# Editing an antibody Fv against a bacterial regulatory protein

The starting design was an antibody Fv set against a two-component system regulatory protein from Pseudoalteromonas tunicata, possibly a single domain of it. All structures and binding effects described here were computed, not measured in a laboratory.

Target sequence: MIKINEVRYIAAIGNYSRIYFSTHSPMNYSSLQKIEQRFDATQFFRINRQQLVNLHYVTAIESWITGGFKITLTCGTELEVSRRQTNHFKQLLNL

Starting design: VH: QVQLLESGGGLVQPGRSLRLSCAASGFTLNTNYIHWVRQPPGKGLEWVSGSFLRVGFIVYADSVKGRFTISRDSAKNSLHLQMNSLRVEDTALYYCAKRQLEIKTSSGTRPRDSIWGQGTMVTVSS VL: AIRMTQSPSSLSASVGDRVTITCRASQSIGKALNWYQQKPGKAPNLLIYAASKLQSGVPSRFSGSGSGTDFTLTISSLQPEDFATYYCQQQFDSISTFGGGTKVEIK

Computed backbone of the complex, before any changes:
Amino acid sequence: MIKINEVRYIAAIGNYSRIYFSTHSPMNYSSLQKIEQRFDATQFFRINRQQLVNLHYVTAIESWITGGFKITLTCGTELEVSRRQTNHFKQLLNL
Amino acid sequence: QVQLLESGGGLVQPGRSLRLSCAASGFTLNTNYIHWVRQPPGKGLEWVSGSFLRVGFIVYADSVKGRFTISRDSAKNSLHLQMNSLRVEDTALYYCAKRQLEIKTSSGTRPRDSIWGQGTMVTVSS
Amino acid sequence: AIRMTQSPSSLSASVGDRVTITCRASQSIGKALNWYQQKPGKAPNLLIYAASKLQSGVPSRFSGSGSGTDFTLTISSLQPEDFATYYCQQQFDSISTFGGGTKVEIK
């Protein structure tokens, strides 16, 4: 059983997705776009072309040399908010 | 000035209900992590629940799941902890606390402040 | 939920002593570990976040170390104002948990 609150982030793998929990990362045969539509989009934020993040698990945000952000999750994973997503990300987190 | 202020504590009998409030000033409450943490007299800290209301994230400790409910006051910058079916072991000082993200931008680093209220005392006793 | 075992439960030390407090998680939590100081009658204050990062305004005599399951808070030279109770907290899972606390008493 998948608990939405335990999902840290979701990454595109070809036409499928990989869903990252604390200790495991099962494949899902739905595309990232389909997952984004099925999940409550307010809980997950698209940070780049290939990834959605659960904003609950973001602990650190740093301006990055690409013009986007580097974000760190509670598990230590680092992800990049693309330049294209930066303004929306700032507004959402009141940065 | 950033501040959290708990209210609504009191003396209640087992099986009754009580509603706590956590009011924020100086920041927008629903775009931040807000935790409820309790401390029984003379004992350690116990995490009760956490919420990130802007994204609909709400989680409860197993000891309170099904009895406690978090809701937002839509007209105010506050949230509520509705405590039902209260037990003697729920007796504690209840804090609400804000976790701030660590932010490192060209304009500077925001400190990661653990902003806590003063707490509101809940006593469950017959 | 992830259990946090903190030791010792209390200790006595003199001003100037090196004090070490440990916290053990029931599963790996990476570096998702905070340390708090709580003085009597006050709310807790964050000392260390992400296992080893010093919160702004916290004296450099405080340091944190560890990753995975075993974590340490160190006070390199105990000061009179460090008389307090210390708690670790994991924020790895959606349900957070605290350690049982360590009371530091100054002789």
């Amino acid at each position: 059983m998948i608990k939405i609150n335990e999902v840290r982030y979701i990454a595109a793998i070809g036409n499928y997705s990989r869903i990252y929990f604390s200790t495991h990362s099962p494949m899902n045969y739905s595309s990232l776009q389909k997952i984004e539509q099925r999940f409550d989009a307010t809980q997950f934020f698209r940070i780049n072309r290939q990834q959605l993040v659960n904003l609950h698990y973001v602990t650190a945000i740093e301006s990055w040399i690409t013009g986007g952000f580097k974000i760190t999750l509670t598990c230590g994973t680092e992800l990049e908010v693309s330049r294209r997503q930066t303004n929306h990300f700032k507004q959402l987190l009141n940065l | 000035q950033v501040q959290l202020l708990e209210s609504g504590g009191g003396l209640v009998q087992p099986g009754r209900s009580l509603r706590l409030s956590c009011a924020a000033s100086g920041f927008t409450l629903n775009t931040n992590y807000i935790h409820w943490v309790r401390q029984p007299p003379g004992k350690g800290l116990e995490w009760v629940s956490g919420s990130f209301l802007r994204v609909g994230f709400i989680v409860y400790a197993d000891s309170v799941k099904g009895r406690f409910t978090i809701s937002r006051d839509s007209a105010k910058n506050s949230l509520h902890l509705q405590m039902n079916s209260l037990r003697v072991e729920d007796t504690a000082l209840y804090y609400c606390a804000k976790r701030q993200l660590e932010i490192k931008t060209s304009s500077g680093t925001r400190p990661r402040d653990s902003i806590w209220g003063q707490g509101t005392m809940v006593t469950v006793s017959s | 939920a992830i259990r946090m075992t903190q030791s010792p439960s209390s200790l006595s030390a003199s001003v100037g002593d090196r004090v070490t407090i440990t916290c053990r998680a029931s599963q790996s939590i990476g570096k998702a570990l905070n340390w708090y100081q709580q003085k009597p009658g006050k709310a807790p204050n964050l000392l260390i976040y992400a296992a080893s990062k010093l919160q702004s305004g916290v004296p450099s005599r405080f340091s944190g170390s560890g990753s995975g399951t075993d974590f340490t808070l160190t006070i390199s030279s105990l000061q009179p104002e460090d008389f307090a109770t210390y708690y670790c907290q994991q924020q790895f899972d959606s349900i957070s948990t605290f350690g049982g606390g360590t009371k530091v008493e100054i002789k």

The prefixes H: and L: mark the binder's heavy and light chains, and unprefixed residues belong to the target. Numbering is sequential along each chain.

In CDR-H3, H:Glu102 and H:Lys104 paired backbone to backbone with the target strand from Thr59 to Ser63. CDR-H2 lay against Leu55, His56, Leu92 and Leu93, with H:Tyr33 of CDR-H1 also meeting His56. CDR-L3 faced Glu6 and Arg8. Each variant was compared with the parent sequence, meaning the best design up to that point.

## Variant 1: L:Asp93

With serine in place of L:Asp93, predicted affinity matched that of the parent sequence. This CDR-L3 aspartate had formed a salt bridge with Arg8 while sitting near the like-charged Glu6, and serine hardly reached either. Losing an attraction and a repulsion together may have cancelled out. The edit was not kept.

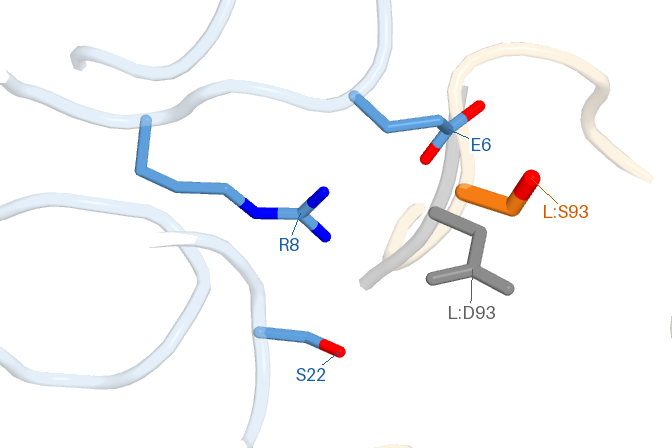
Serine (orange) in place of L:Asp93 (gray), with target residues Glu6, Arg8 and Ser22 (blue). These views use one predicted model apiece and draw its polar contacts as dashes; the text follows the consensus of the predictions, so the two can differ.

## Variant 2: H:Tyr33

The variant with leucine in place of H:Tyr33 was predicted to associate as readily as the parent sequence, and was set aside. Leucine still touched His56 but could not make tyrosine's hydrogen bonds to the Leu55 and His56 backbone. A new bond from H:Arg110 to the Asn94 backbone may have compensated.

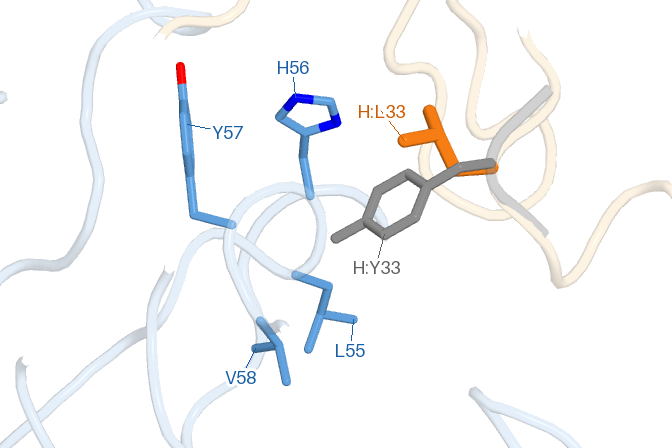
Leucine in place of H:Tyr33, with Leu55, His56 and Val58.

## Variant 3: L:Phe92

Given tyrosine in place of L:Phe92, the binder was expected to bind no differently. The CDR-L3 ring stayed against Ser22 and Cys75, and the residue added hydrogen bonds to Thr74 and the Ser22 backbone. Such bonds may merely replace bonds to water. Phenylalanine stayed.

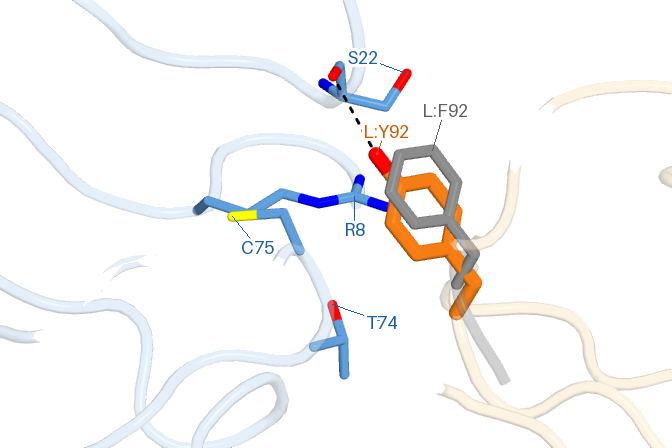
Tyrosine in place of L:Phe92, with Arg8, Ser22, Thr74 and Cys75.

## Variant 4: H:Val55

When alanine was introduced in place of H:Val55, modelled binding held steady. This CDR-H2 position gave up packing against Thr42, Gln43 and Leu55 for backbone hydrogen bonds with the first two, apparently an even exchange. Valine was retained.

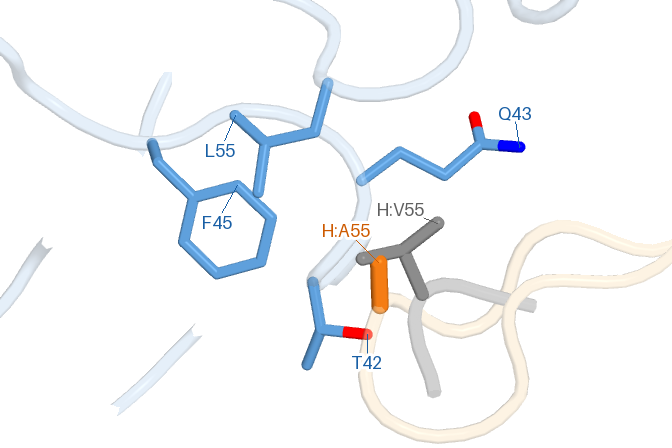
Alanine in place of H:Val55, with Thr42, Gln43 and Leu55.

## Variant 5: L:Asp93

The computed verdict on leucine in place of L:Asp93 was unchanged binding, and the edit was dropped. Leucine removed both charge interactions and only grazed Glu6, Arg8 and Ser22, a polar patch that probably offered it little to cover.

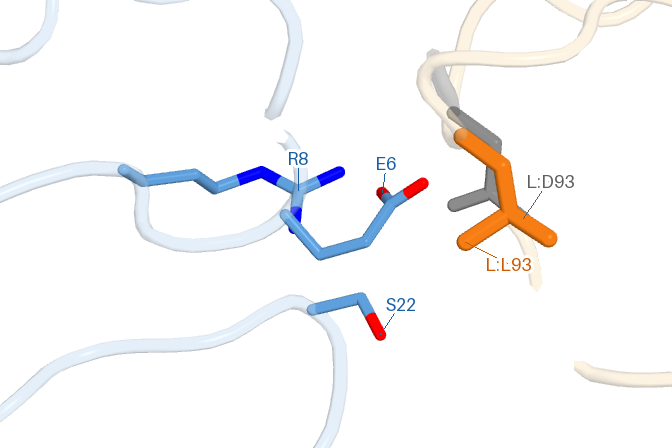
Leucine in place of L:Asp93, with Glu6, Arg8 and Ser22.

## Variant 6: H:Ile103

With threonine in place of H:Ile103, predicted affinity stayed level with the parent sequence. The smaller, more polar CDR-H3 side chain rested on Ile61 instead of Leu95. Some packing elsewhere, including H:Glu102 against Ala60, disappeared without evident cost. The edit was not adopted.

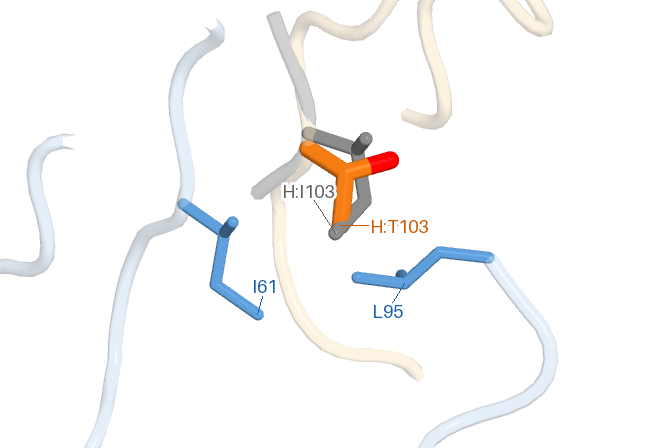
Threonine in place of H:Ile103, with Ile61 and Leu95.

## Variant 7: H:Phe57

The variant with leucine in place of H:Phe57 was modelled as associating about as readily as the parent sequence, which stood. Leucine preserved this CDR-H2 contact with His56, while both it and H:Val59 lost touch with Asn5. The aromatic ring seemed dispensable.

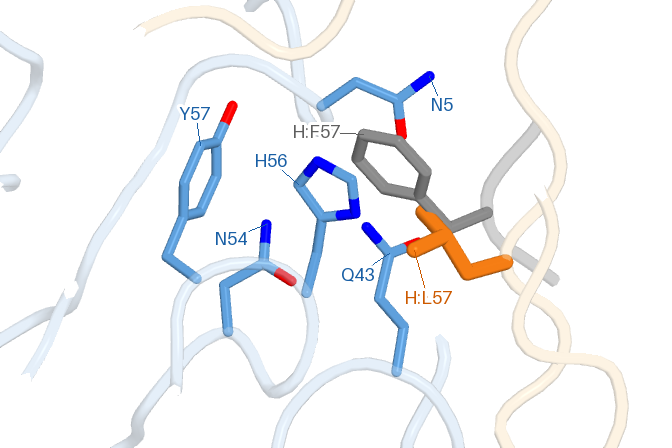
Leucine in place of H:Phe57, with Asn5 and His56.

## Variant 8: L:Ser94

Given alanine in place of L:Ser94, the binder was predicted to bind much as before. Removing the hydroxyl cost CDR-L3 a hydrogen bond to Glu6, and alanine only brushed Asn5, His56 and Tyr57. L:Asp93 also no longer sat near Glu6, perhaps offsetting the loss. Serine stayed.

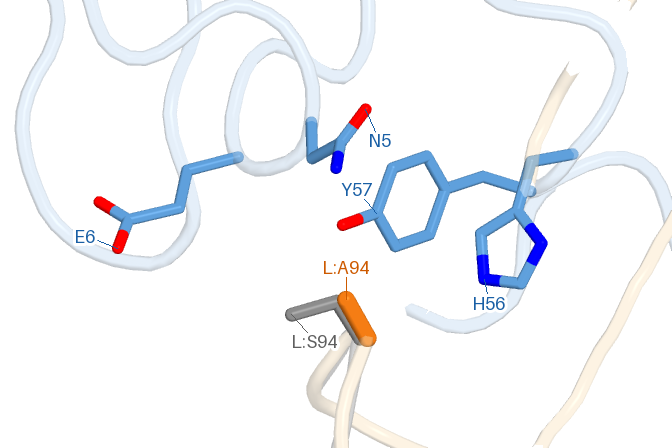
Alanine in place of L:Ser94, with Asn5, Glu6, His56 and Tyr57.

## Variant 9: H:Arg54

When leucine was introduced in place of H:Arg54, predicted binding improved, and the edit was carried forward. Both side chains lay against Leu92, and H:Phe52 lost its contact with Leu93, so added contacts did not explain the gain. Plausibly, these helical target leucines preferred a nonpolar CDR-H2 neighbour to a charged one.

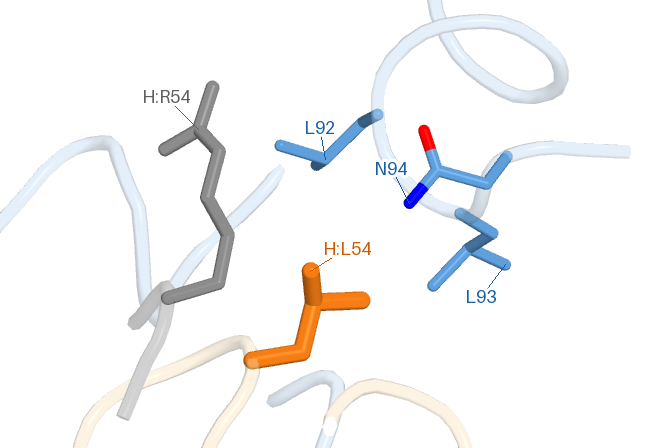
Leucine in place of H:Arg54, with Leu92, Leu93 and Asn94.

## Variant 10: H:Ile103

The computed verdict on valine in place of H:Ile103 was improved binding, making this the parent sequence. Isoleucine had by now touched both Ile61 and Leu95, whereas valine touched only Leu95. Meanwhile H:Leu101 reached Leu93 and H:Arg110 bonded to the Asn94 backbone. A smaller side chain that stayed nonpolar, unlike threonine, may have helped the loop settle.

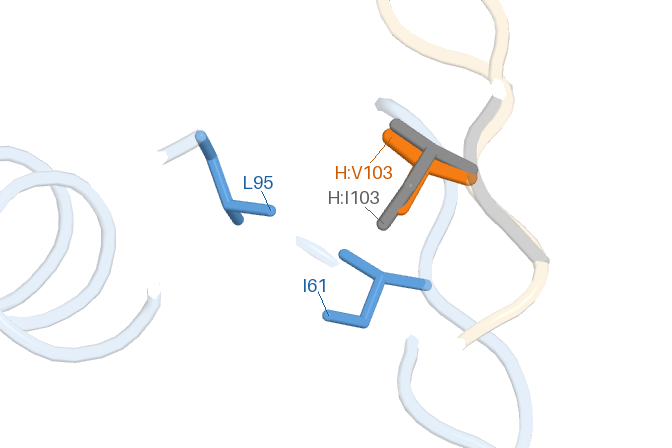
Valine in place of H:Ile103, with Ile61 and Leu95.

## Variant 11: H:Ser106

With proline in place of H:Ser106, predicted affinity decreased relative to the parent sequence. Proline met Ile65, but the backbone hydrogen bond to Ser63 vanished and contacts shifted elsewhere. Its rigid ring and missing amide hydrogen probably suited CDR-H3's strand pairing poorly. The edit was discarded.

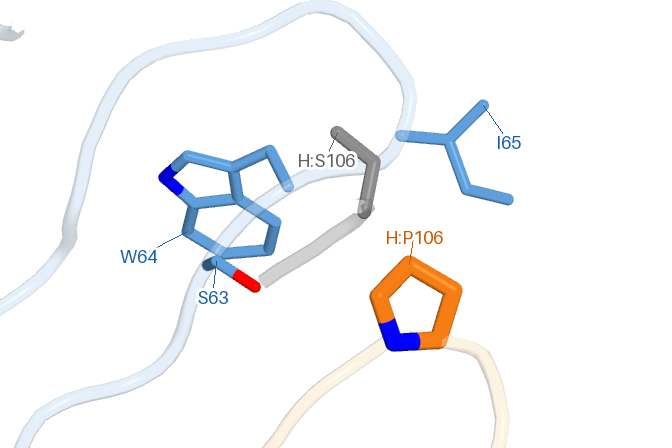
Proline in place of H:Ser106, with Ser63, Trp64 and Ile65, the old binder laid onto the new pose.

## Variant 12: H:Leu54

The variant with asparagine in place of H:Leu54 was predicted to associate less readily, so leucine remained. Leucine's packing, by then against Leu93, gave way to a hydrogen bond with the Leu92 backbone, and H:Tyr33 lost its bonds to His56 and Val58. This again suggested a preference for a nonpolar side chain here.

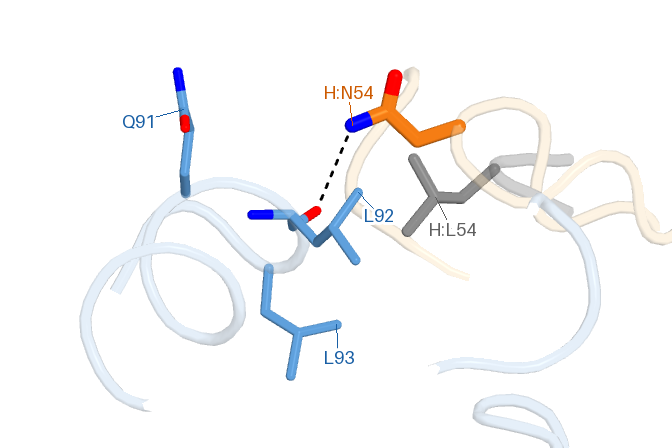
Asparagine in place of H:Leu54, with Gln91, Leu92 and Leu93.

## Variant 13: L:Asp93

Given tyrosine in place of L:Asp93, the binder was expected to bind no differently. Tyrosine leaned on Ser22 and gave up the charge interactions with Glu6 and Arg8. Small, aliphatic and aromatic replacements had all been tolerated, and aspartate stayed.

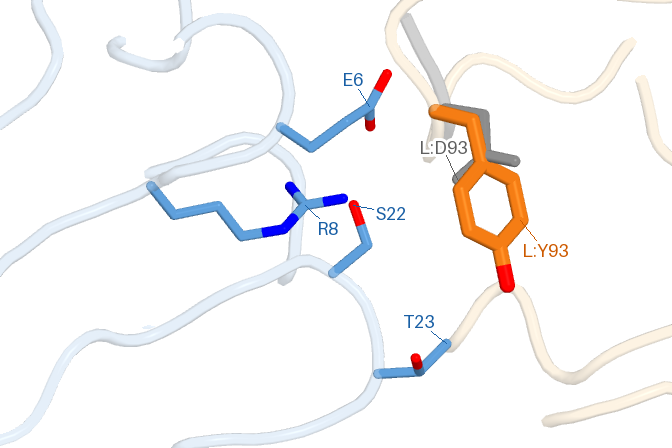
Tyrosine in place of L:Asp93, with Glu6, Arg8 and Ser22.

## Variant 14: L:Gln91

When glutamate was introduced in place of L:Gln91, modelled binding declined, and the edit was rejected. Both CDR-L3 residues scarcely reached Thr74, so direct contacts gave no explanation. The added charge may have acted indirectly, since H:Tyr33 lost its bonds to the His56 and Val58 backbone.

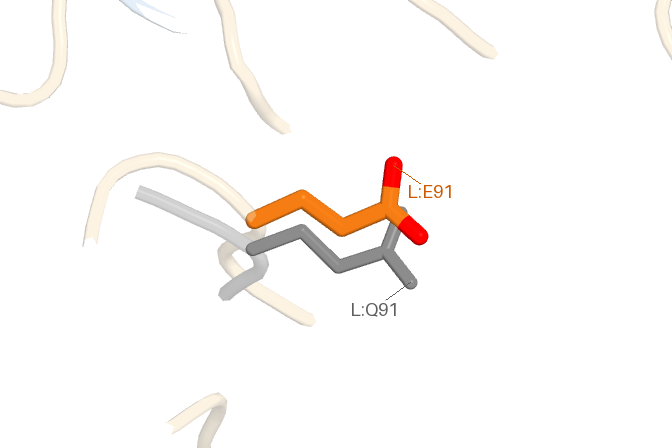
Glutamate in place of L:Gln91, with no target residue close enough to draw.

## Variant 15: H:Phe57 and L:Ser94

The computed verdict on leucine in place of H:Phe57 together with threonine in place of L:Ser94 was improved binding, and both were carried forward. Leucine kept the contacts with Asn5 and His56, while threonine hydrogen-bonded to Arg8 and Tyr57 instead of Glu6. Elsewhere, H:Arg99 bonded to Thr59 and H:Phe52 regained Leu93. Leucine alone had been neutral in an earlier parent sequence, but threonine was never tried alone, so the credit went to the pair.

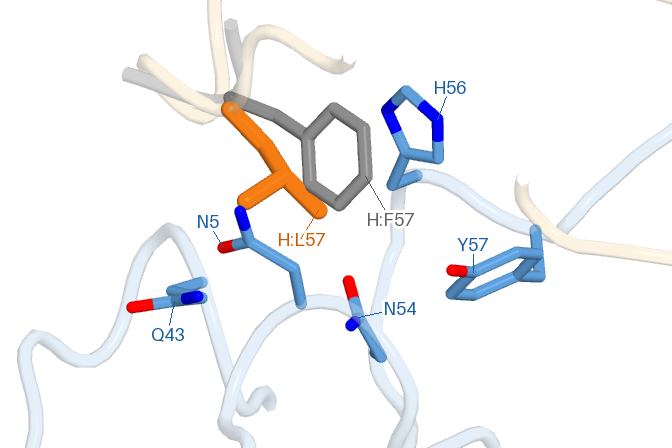
Leucine in place of H:Phe57, with Asn5, His56 and Tyr57.

## Variant 16: H:Arg99 and L:Thr94

With lysine in place of H:Arg99 and arginine in place of L:Thr94, predicted affinity fell far below that of the parent sequence. The old CDR-H3 arginine had bonded to Thr59, and the threonine to Arg8 and Tyr57. The variant could not be placed reliably, leaving its contacts unknown. Repulsion from Arg8 was conceivable, but neither edit could be singled out, and neither was kept.

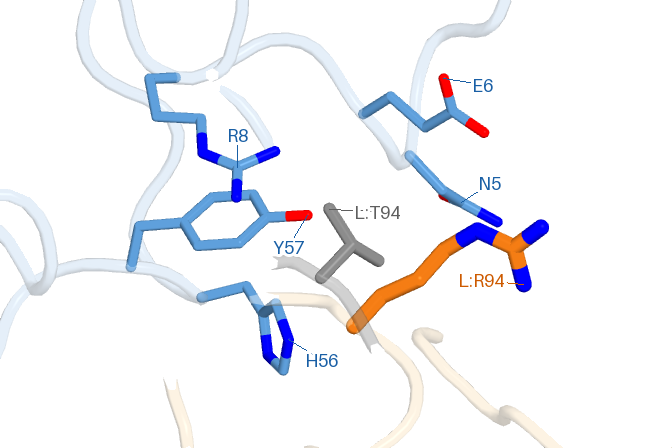
Arginine in place of L:Thr94, with Glu6, Arg8 and Tyr57.

## Variant 17: H:Phe52

The variant with aspartate in place of H:Phe52 was predicted to associate less readily, and was dropped. The CDR-H2 ring had spanned Leu55, His56 and Leu93, whereas aspartate touched and hydrogen-bonded to His56 alone. Nearby, H:Thr31 lost Leu93 and H:Leu54 lost Leu92. A polar bond apparently could not replace this hydrophobic cover.

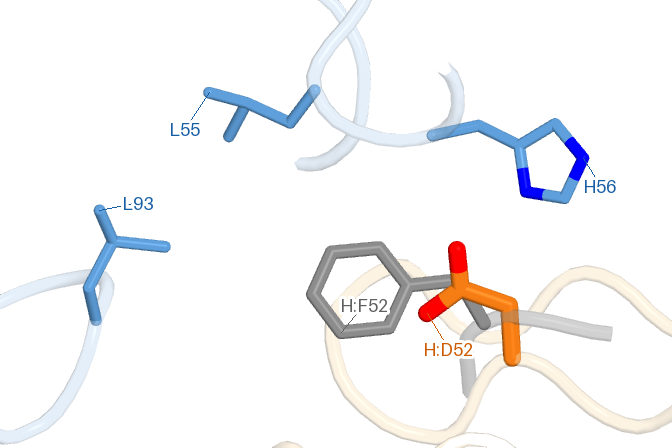
Aspartate in place of H:Phe52, with Leu55, His56 and Leu93.

## Variant 18: H:Leu101 and L:Thr94

Given serine in place of H:Leu101 and valine in place of L:Thr94, the binder was expected to bind far worse. The edits removed a CDR-H3 side chain that had covered Val58, Thr59 and Leu93, and the hydroxyl that had bonded to Arg8 and Tyr57. No trustworthy model of the complex emerged, and either loss, or both, could have been responsible. Both edits were discarded.

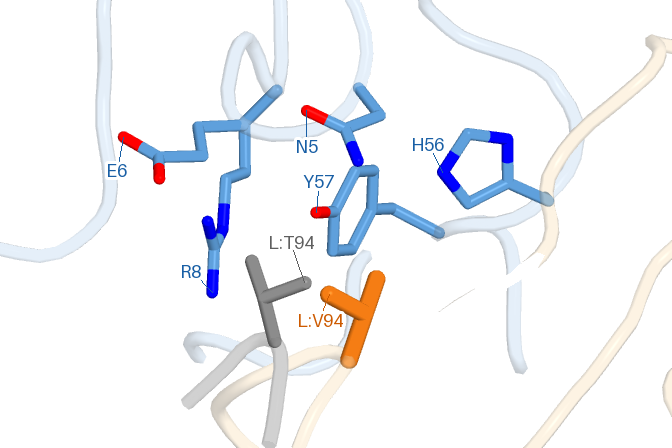
Valine in place of L:Thr94, with Glu6, Arg8 and Tyr57.

## The final design and what the target wants

The best design was variant 15, predicted to bind far better than the start, with a confidently modelled interface. It carried H:Leu54, H:Leu57, H:Val103 and L:Thr94.

Final design: VH: QVQLLESGGGLVQPGRSLRLSCAASGFTLNTNYIHWVRQPPGKGLEWVSGSFLLVGLIVYADSVKGRFTISRDSAKNSLHLQMNSLRVEDTALYYCAKRQLEVKTSSGTRPRDSIWGQGTMVTVSS VL: AIRMTQSPSSLSASVGDRVTITCRASQSIGKALNWYQQKPGKAPNLLIYAASKLQSGVPSRFSGSGSGTDFTLTISSLQPEDFATYYCQQQFDTISTFGGGTKVEIK

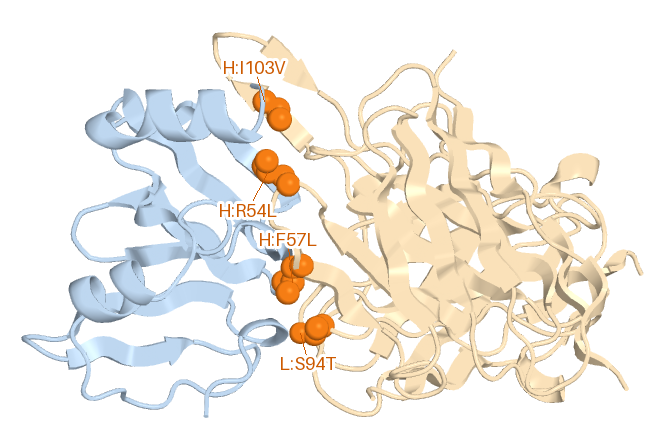
The whole final complex, with the target pale blue, the binder pale orange and side chains differing from the start as orange spheres.

The predictions favored nonpolar cover for Leu55, Val58, Leu92 and Leu93, supplied by H:Phe52, H:Leu54 and probably H:Leu101. They also favored a CDR-H3 backbone free to pair with the strand from Thr59 to Ser63, with a compact valine at H:103. Threonine at L:94, bonding to Arg8 and Tyr57, was favored in company with H:Leu57. L:93 tolerated varied side chains, and extra hydrogen bonds at L:92 brought no gain.

The predictions argued against charged or polar residues at H:54, aspartate at H:52, proline at H:106 and glutamate at L:91. They argued most strongly against the paired edits that replaced L:Thr94 along with H:Arg99 or H:Leu101.